Antibody mutations against the Bcll control element

A glutamate in a loop between helices, flanked by hydrophobic and charged side chains, marks this site on the putative restriction-modification system control element Bcll. The binder is an antibody Fv, numbered sequentially along each chain. All structures and changes in binding here are computed, not measured.

Target: MDVIKVFGTNLRRYRTEKGLSQEKFAEICGLHRTYISDIECFQRNISLENVQKIADALEIKSYMLLQESEEIK

Starting design: VH: EVQLVESGGGLVQPGRSLRLSCAASGFTLSSFSMHWARQVPGKGLEWVSGILRGRTYTEYADSVKGRFAMSRDNAKNSLYLEMNSLRTEDTALYYCAKRQSYYLYGDPDNKEVWGQGTTVTVSS VL: DIQMTQSPSSLSASVGDRVTITCRASQSNPLGLSWYQQKPGKAPKLLINSASILQSGVPPWFSGSGSGTDFTLTISSLQPEDFATYYCQQALFLRPTFGQGTKVEIK

Predicted starting complex, target first:
Amino acid sequence: MDVIKVFGTNLRRYRTEKGLSQEKFAEICGLHRTYISDIECFQRNISLENVQKIADALEIKSYMLLQESEEIK
Amino acid sequence: EVQLVESGGGLVQPGRSLRLSCAASGFTLSSFSMHWARQVPGKGLEWVSGILRGRTYTEYADSVKGRFAMSRDNAKNSLYLEMNSLRTEDTALYYCAKRQSYYLYGDPDNKEVWGQGTTVTVSS
Amino acid sequence: DIQMTQSPSSLSASVGDRVTITCRASQSNPLGLSWYQQKPGKAPKLLINSASILQSGVPPWFSGSGSGTDFTLTISSLQPEDFATYYCQQALFLRPTFGQGTKVEIK
Repeated sequence: MDVIKVFGTNLRRYRTEKGLSQEKFAEICGLHRTYISDIECFQRNISLENVQKIADALEIKSYMLLQESEEIK
Repeated sequence: EVQLVESGGGLVQPGRSLRLSCAASGFTLSSFSMHWARQVPGKGLEWVSGILRGRTYTEYADSVKGRFAMSRDNAKNSLYLEMNSLRTEDTALYYCAKRQSYYLYGDPDNKEVWGQGTTVTVSS
Repeated sequence: DIQMTQSPSSLSASVGDRVTITCRASQSNPLGLSWYQQKPGKAPKLLINSASILQSGVPPWFSGSGSGTDFTLTISSLQPEDFATYYCQQALFLRPTFGQGTKVEIK
């Protein structure tokens, strides 16, 4: 399990499902667009504080960003 | 018991200001995204504004942007809507609501809750 | 913002009838759509989330379907307590948009 890849993949999925660009999402989180882009390209570690900011913006539980890509049932 | 109670409505003249309050009980208000909506009697529902859980990020309907300001006071577990430069078309019953998140539909804390509303009348 | 168009604006029906209300969105939303019921003098009540997920306590004769831009609320056998106004609602992020409503009246 590659946690960086799982997180980045989940972030991109949730963000795009809500219709948010990387730029708009970063604004909502109070983060830089390049920070979001780096995460989604698997090129950045993320602090737990920033995990919380991302989960709040997506209106999900923080653990959901670390769930592997299994079907939702 | 989870409840939302709106207050602060009344009759005001056009151009004046009014502040609505929404007191939450039975849950921590800042843990959920919260909204104001309004309804002219006999008409449809209109979303007014929203505030993101855990944050100060807000969004507004175009019809009120620049005139209304939404905020949250975590210590009082309350929402506020500051309504400035009021117009006759702002006359409505105003609701506050705790809205259900799409992804959390099975979570018992993710239940949608609406208040009973408070009436704002903007008239000369 | 997503604009929502409901059809019909009103309808008359008898107890036991199958009632179908449709909602069209101005753009696709993969999260689906919510349906609300509102009775006079009452706050709106969420019936269905995500196009098809019935909320706790909602009678089984309500169902929702659809995806993309076209969504349907079905009341398979209308009951006396179901005469109300129904709204569809969709949001991309923190910005819900309601349809104009469909009033279901007793024939």

Binder residues are labelled heavy or light. At the start, heavy S33, R53 and S101 gather around that glutamate, target E59. Each mutant is made from, and compared with, the best design so far.

Problem. Will heavy Y57→V/Y103→D/L104→F let the binder engage the target more strongly?

Solution. No, far less strongly, by prediction. No reliable pose emerges. Heavy Y57 and Y103 give up hydrogen bonds to target K24 and E17, and aspartate plausibly suits hydrophobic target I60 poorly.

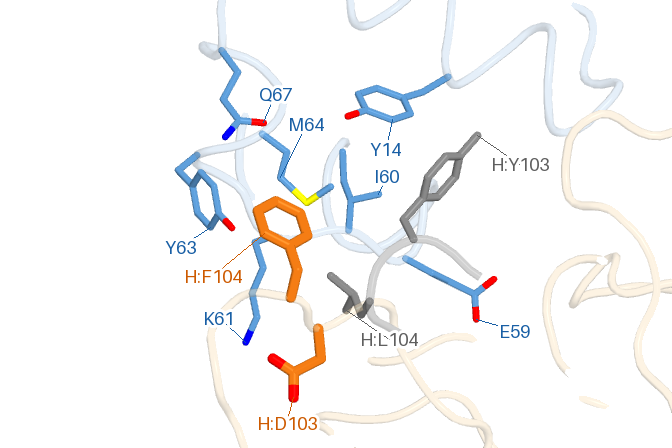
Heavy Y103→D/L104→F laid onto the earlier pose near target Y14, I60 and M64, with old side chains gray, new ones orange and the target blue. The close-ups each come from a single predicted structure, whose polar contacts are dashed; the discussion ignores those that don't recur across predictions.

Problem. Would you expect light L92→T/F93→H to loosen the binder's hold?

Solution. No, the predicted hold tightens, and both mutations are kept. In CDR-L3, histidine preserves phenylalanine's packing against target L20 and I28, and its polar ring adds a hydrogen bond to the target A57 backbone, a possible source of the gain. Light position 92 only grazes target K18 either way.

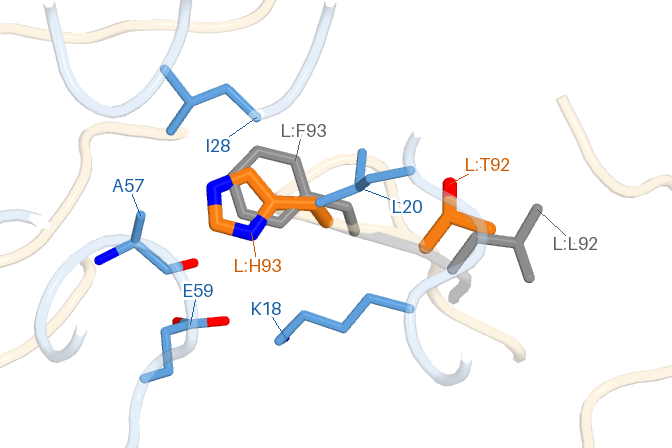
Light L92→T/F93→H beside target K18, L20, I28 and A57.

Problem. Would heavy S33→M/L52→I/Y57→R with light H93→F tighten or loosen the grip?

Solution. Loosen it greatly, in the prediction, leaving no dependable pose. Methionine cannot replace heavy S33's hydrogen bond to target E59, and arginine at heavy 57 may be repelled by target K24.

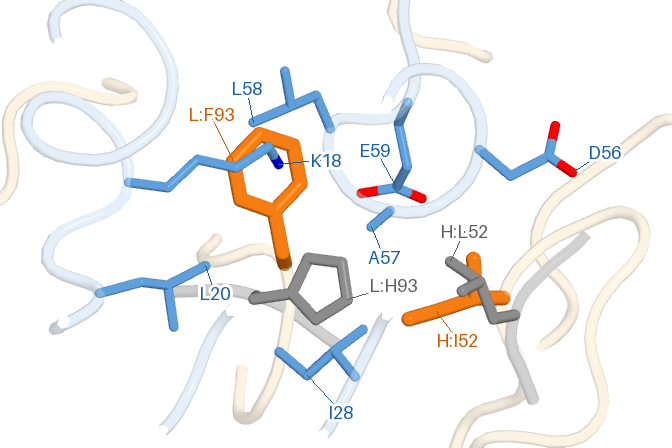
Heavy L52→I and light H93→F laid onto the earlier pose near target L20, D56 and A57.

Problem. If the best design so far acquires heavy Y103→F/L104→T and light N29→S, which way does binding move?

Solution. Downward, by prediction. In CDR-H3, phenylalanine keeps the ring's packing but lacks the hydroxyl that bonds to target E17. Threonine, smaller and more polar than leucine, leaves target I60 and K61 for M64. Light position 29 makes no lasting contact.

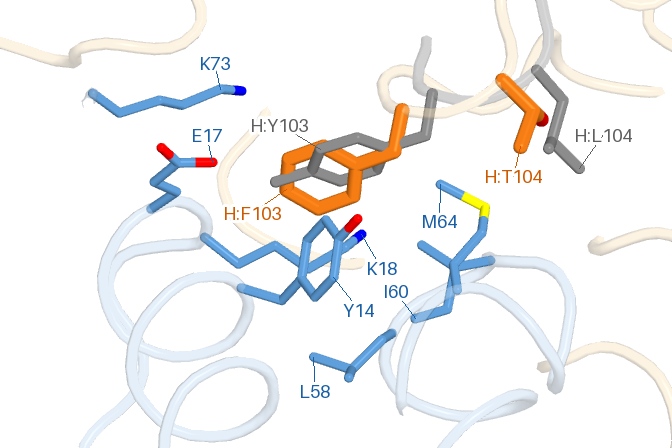
Heavy Y103→F/L104→T among target Y14, E17, I60 and M64.

Problem. True or false: heavy R53→V/E59→Q/Y103→Q/L104→K would outperform the best design so far.

Solution. False, it is predicted to fall far short, with no credible pose. Salt bridges from heavy R53 to target D56 and heavy E59 to target K24 become impossible, while polar side chains replace those covering target I60.

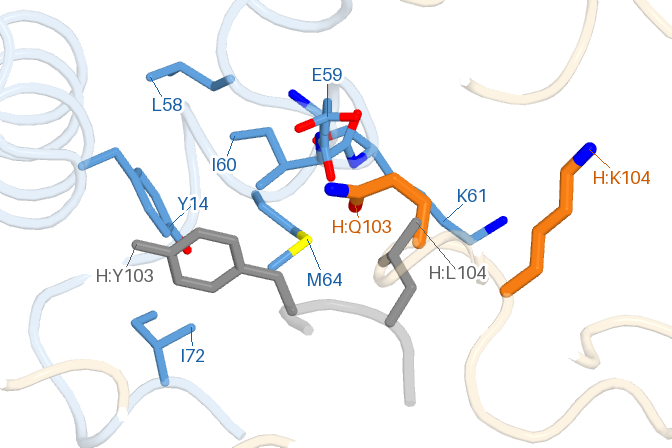
Heavy Y103→Q/L104→K laid onto the earlier pose near target I60, K61 and M64.

Problem. What happens to binding with heavy R53→L/Y57→H/S101→N?

Solution. Predicted binding drops sharply, and the pose is uncertain. Heavy R53, in CDR-H2, pairs with target D56 and hydrogen-bonds to the backbone of target A55 and I60. Leucine can do neither, though the accompanying mutations also disturb hydrogen-bonding residues.

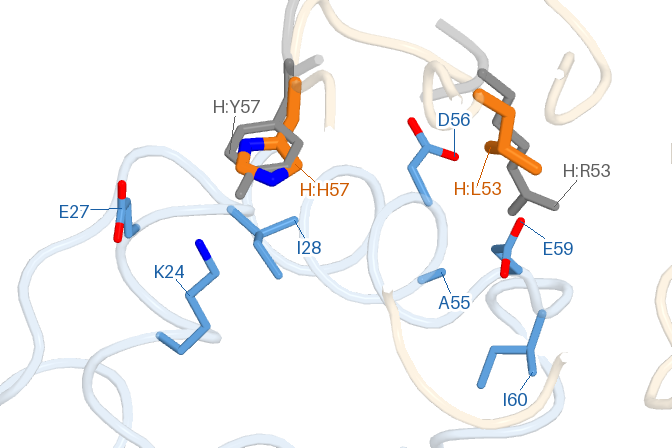
Heavy R53→L/Y57→H near target K24, A55, D56 and I60.

Problem. Will heavy E59→G/Y105→F strengthen engagement?

Solution. No, it is predicted to weaken. Glycine forfeits the salt bridge to target K24, the likelier cause, since neither ring at heavy 105 makes lasting contact.

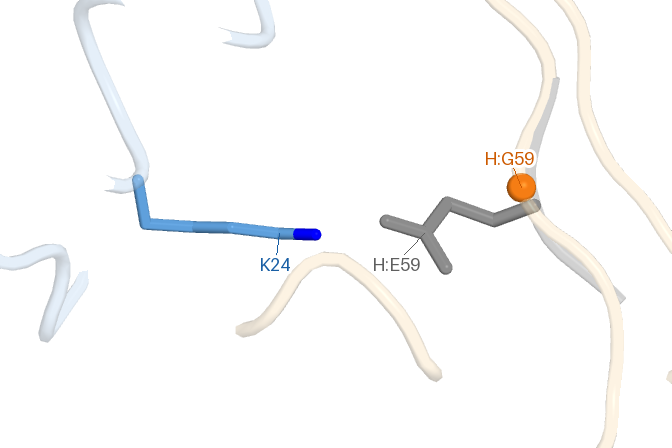
Heavy E59→G opposite target K24.

Problem. Would you expect heavy R53→S/R99→Y to loosen the hold?

Solution. Yes, the modelled hold loosens. Serine merely brushes target D56, losing arginine's salt bridge and backbone bonds. Tyrosine removes a like charge near target K18, but also the salt bridge to target E59. This acidic stretch seems to favor long, positive side chains.

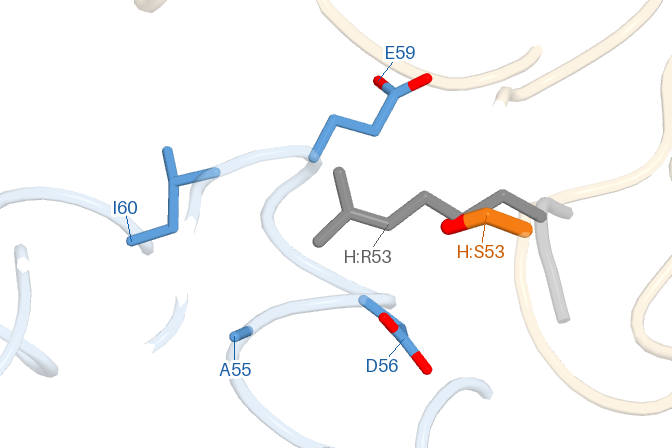
Heavy R53→S beside target A55, D56, E59 and I60.

Problem. Would heavy Y105→P with light T92→I/H93→F tighten or loosen the grip?

Solution. Loosen it, by prediction. Phenylalanine still rests against target L20 and I28 but drops the bond to the target A57 backbone, and heavy R55 loses its salt bridge to target D56. The other mutated positions make little or no contact.

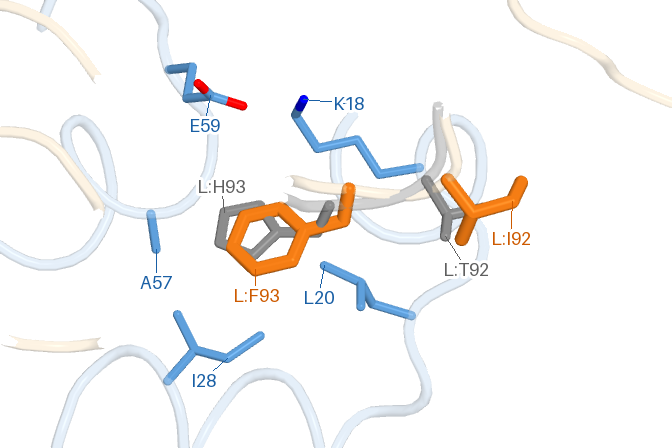
Light T92→I/H93→F near target K18, L20, I28 and A57.

Problem. If the best design so far acquires heavy Y57→W/S101→L and light L31→K, which way does binding move?

Solution. Upward, by prediction, and all three carry forward. Tryptophan keeps packing against target E27 and I28 without tyrosine's bond to target K24. Leucine trades a backbone hydrogen bond for packing on target E59. Lysine turns a nonpolar contact with target E17 into a salt bridge, and heavy Y102 gains a hydrogen bond there. Broader packing and charge pairing may both contribute.

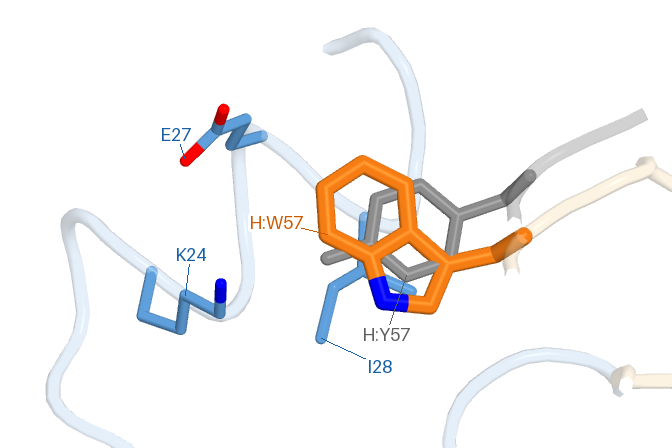
Heavy Y57→W beside target K24, E27 and I28.

Problem. True or false: heavy E59→Q/Y103→R with light T92→S/L94→F would outperform the best design so far.

Solution. False, it is predicted to underperform. Arginine pairs with target E17 but leaves target I60, while phenylalanine moves from target L20 to K18, I28 and E59. Serine loses contact with target E17. Salt bridges to target K24 and K61 also vanish, perhaps outweighing the additions.

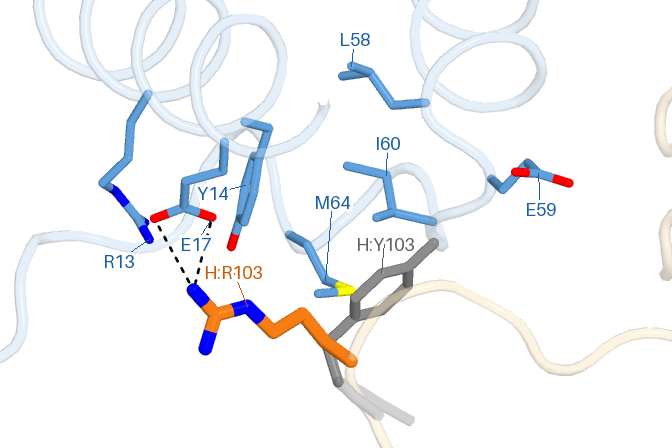
Heavy Y103→R near target E17, I60 and M64.

Problem. What happens to binding with heavy S31→D and light G32→L?

Solution. It is predicted to go down. Heavy position 31 stays out of contact, while leucine newly touches target K18. Its bulk may shift the binder, since heavy R53, E59 and Y102 lose bonds to target A55, K24 and E17, respectively.

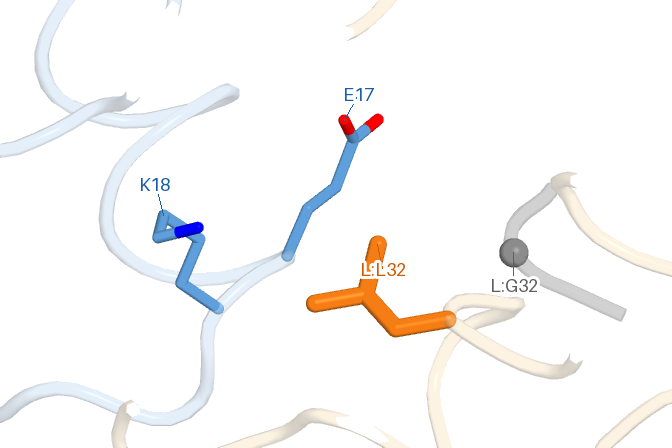
Light G32→L beside target E17 and K18.

Problem. Will heavy G54→N/W57→Y with light T92→L/H93→F strengthen engagement?

Solution. No, predicted engagement weakens. Asparagine bonds to target D56, tyrosine regains target K24 but leaves E27, and both light residues contact target K18. However, heavy R53, Y102 and D107 lose bonds to target A55, E17 and K61, so local gains apparently come at a price elsewhere.

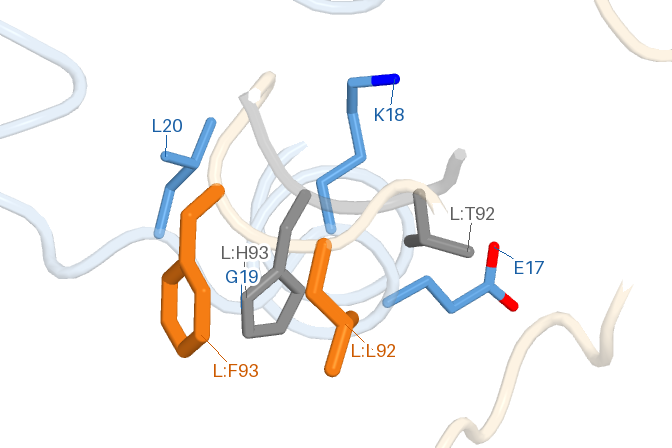
Light T92→L/H93→F near target E17, K18 and G19, with the old binder laid onto the new pose.

Problem. Would you expect heavy G54→S with light T92→I to loosen the hold?

Solution. Yes, it loosens in the prediction. Serine, like glycine, only skims target D56. Isoleucine stays against target E17 and adds a backbone bond to target K18, yet heavy R53 and Y102 again lose their bonds to target A55 and E17. Glycine's flexibility may help position neighboring heavy R53.

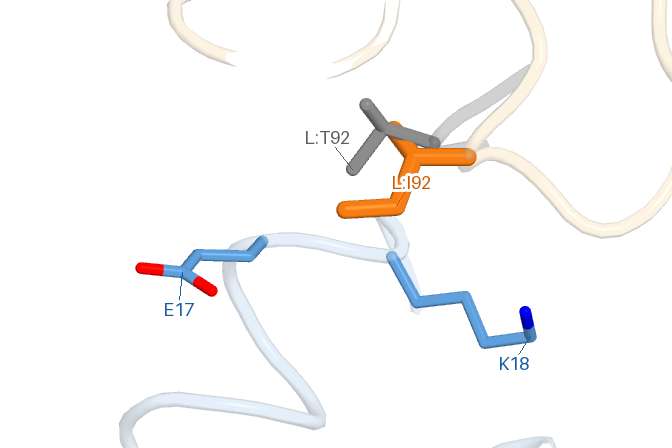
Light T92→I beside target E17 and K18.

Problem. Would heavy R53→K/E59→F/L104→K/D107→E tighten or loosen the grip?

Solution. Loosen it drastically, by prediction, with no trustworthy pose. Lysine keeps heavy R53's charge but lacks its branched hydrogen-bonding tip. Phenylalanine cannot pair with target K24, and lysine at heavy 104 may repel target K61. No single cause can be isolated.

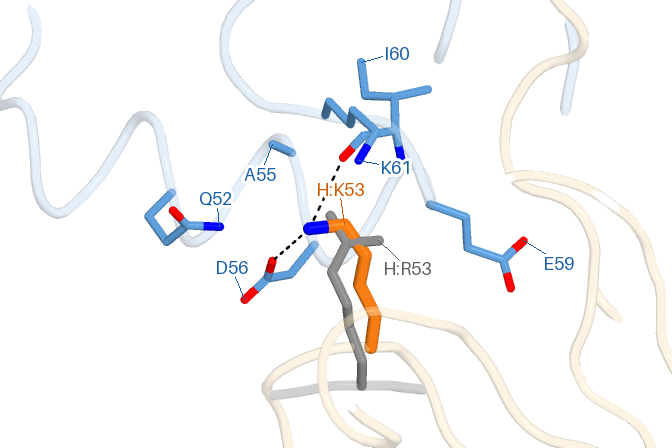
Heavy R53→K near target A55, D56, E59 and I60.

Problem. If the best design so far acquires heavy R55→G/Y103→F/Y105→P and light I53→S, which way does binding move?

Solution. Upward, by prediction, and all four are kept. Glycine removes a positive charge near target K53, and heavy R99 regains its salt bridge to target E59, though close to target K18. Phenylalanine covers target I60 and M64 as tyrosine did, whose hydroxyl no longer bonded to target E17. Heavy 105 and light 53 make no lasting contact. Both heavy Y103→F and Y105→P appeared in weaker mutants, so context probably matters.

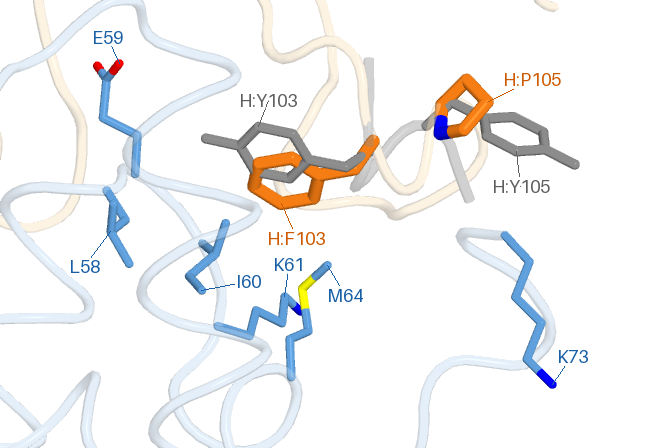
Heavy Y103→F/Y105→P near target I60, K61 and M64.

This mutant is the best overall, predicted to bind far better than the start, with moderate confidence in its interface.

Final design: VH: EVQLVESGGGLVQPGRSLRLSCAASGFTLSSFSMHWARQVPGKGLEWVSGILRGGTWTEYADSVKGRFAMSRDNAKNSLYLEMNSLRTEDTALYYCAKRQLYFLPGDPDNKEVWGQGTTVTVSS VL: DIQMTQSPSSLSASVGDRVTITCRASQSNPKGLSWYQQKPGKAPKLLINSASSLQSGVPPWFSGSGSGTDFTLTISSLQPEDFATYYCQQATHLRPTFGQGTKVEIK

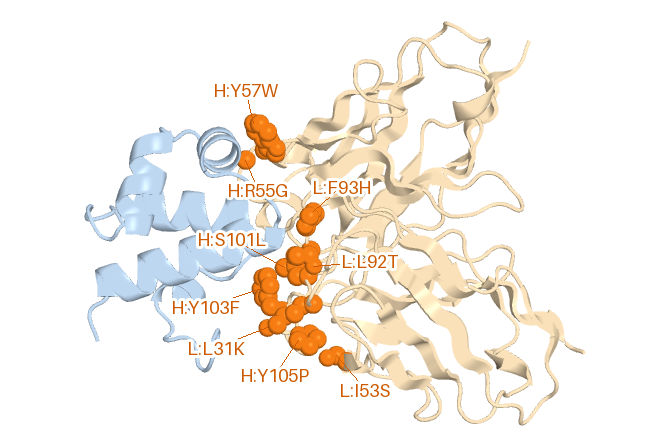
The whole final complex, target pale blue and binder pale orange, with side chains that differ from the start as orange spheres.

The predictions favor matched charges: heavy R53 for target D56 and the nearby backbone, heavy R99 with S33 for target E59, heavy E59 for target K24, and heavy D107 and D109 for target K61. They favor aromatic or aliphatic cover from heavy W57 over target I28, heavy L101 against target E59, and heavy F103 and L104 over target I60 and M64. Light T92, H93 and L94 fit along target E17 to L20.

Because mutations always came in groups, individual preferences remain inferences. The predictions argue against replacing heavy R53 or E59, putting polar side chains at heavy 103 or 104, and adding bulk at heavy 54 or light 32, where a new contact may cost established bonds elsewhere.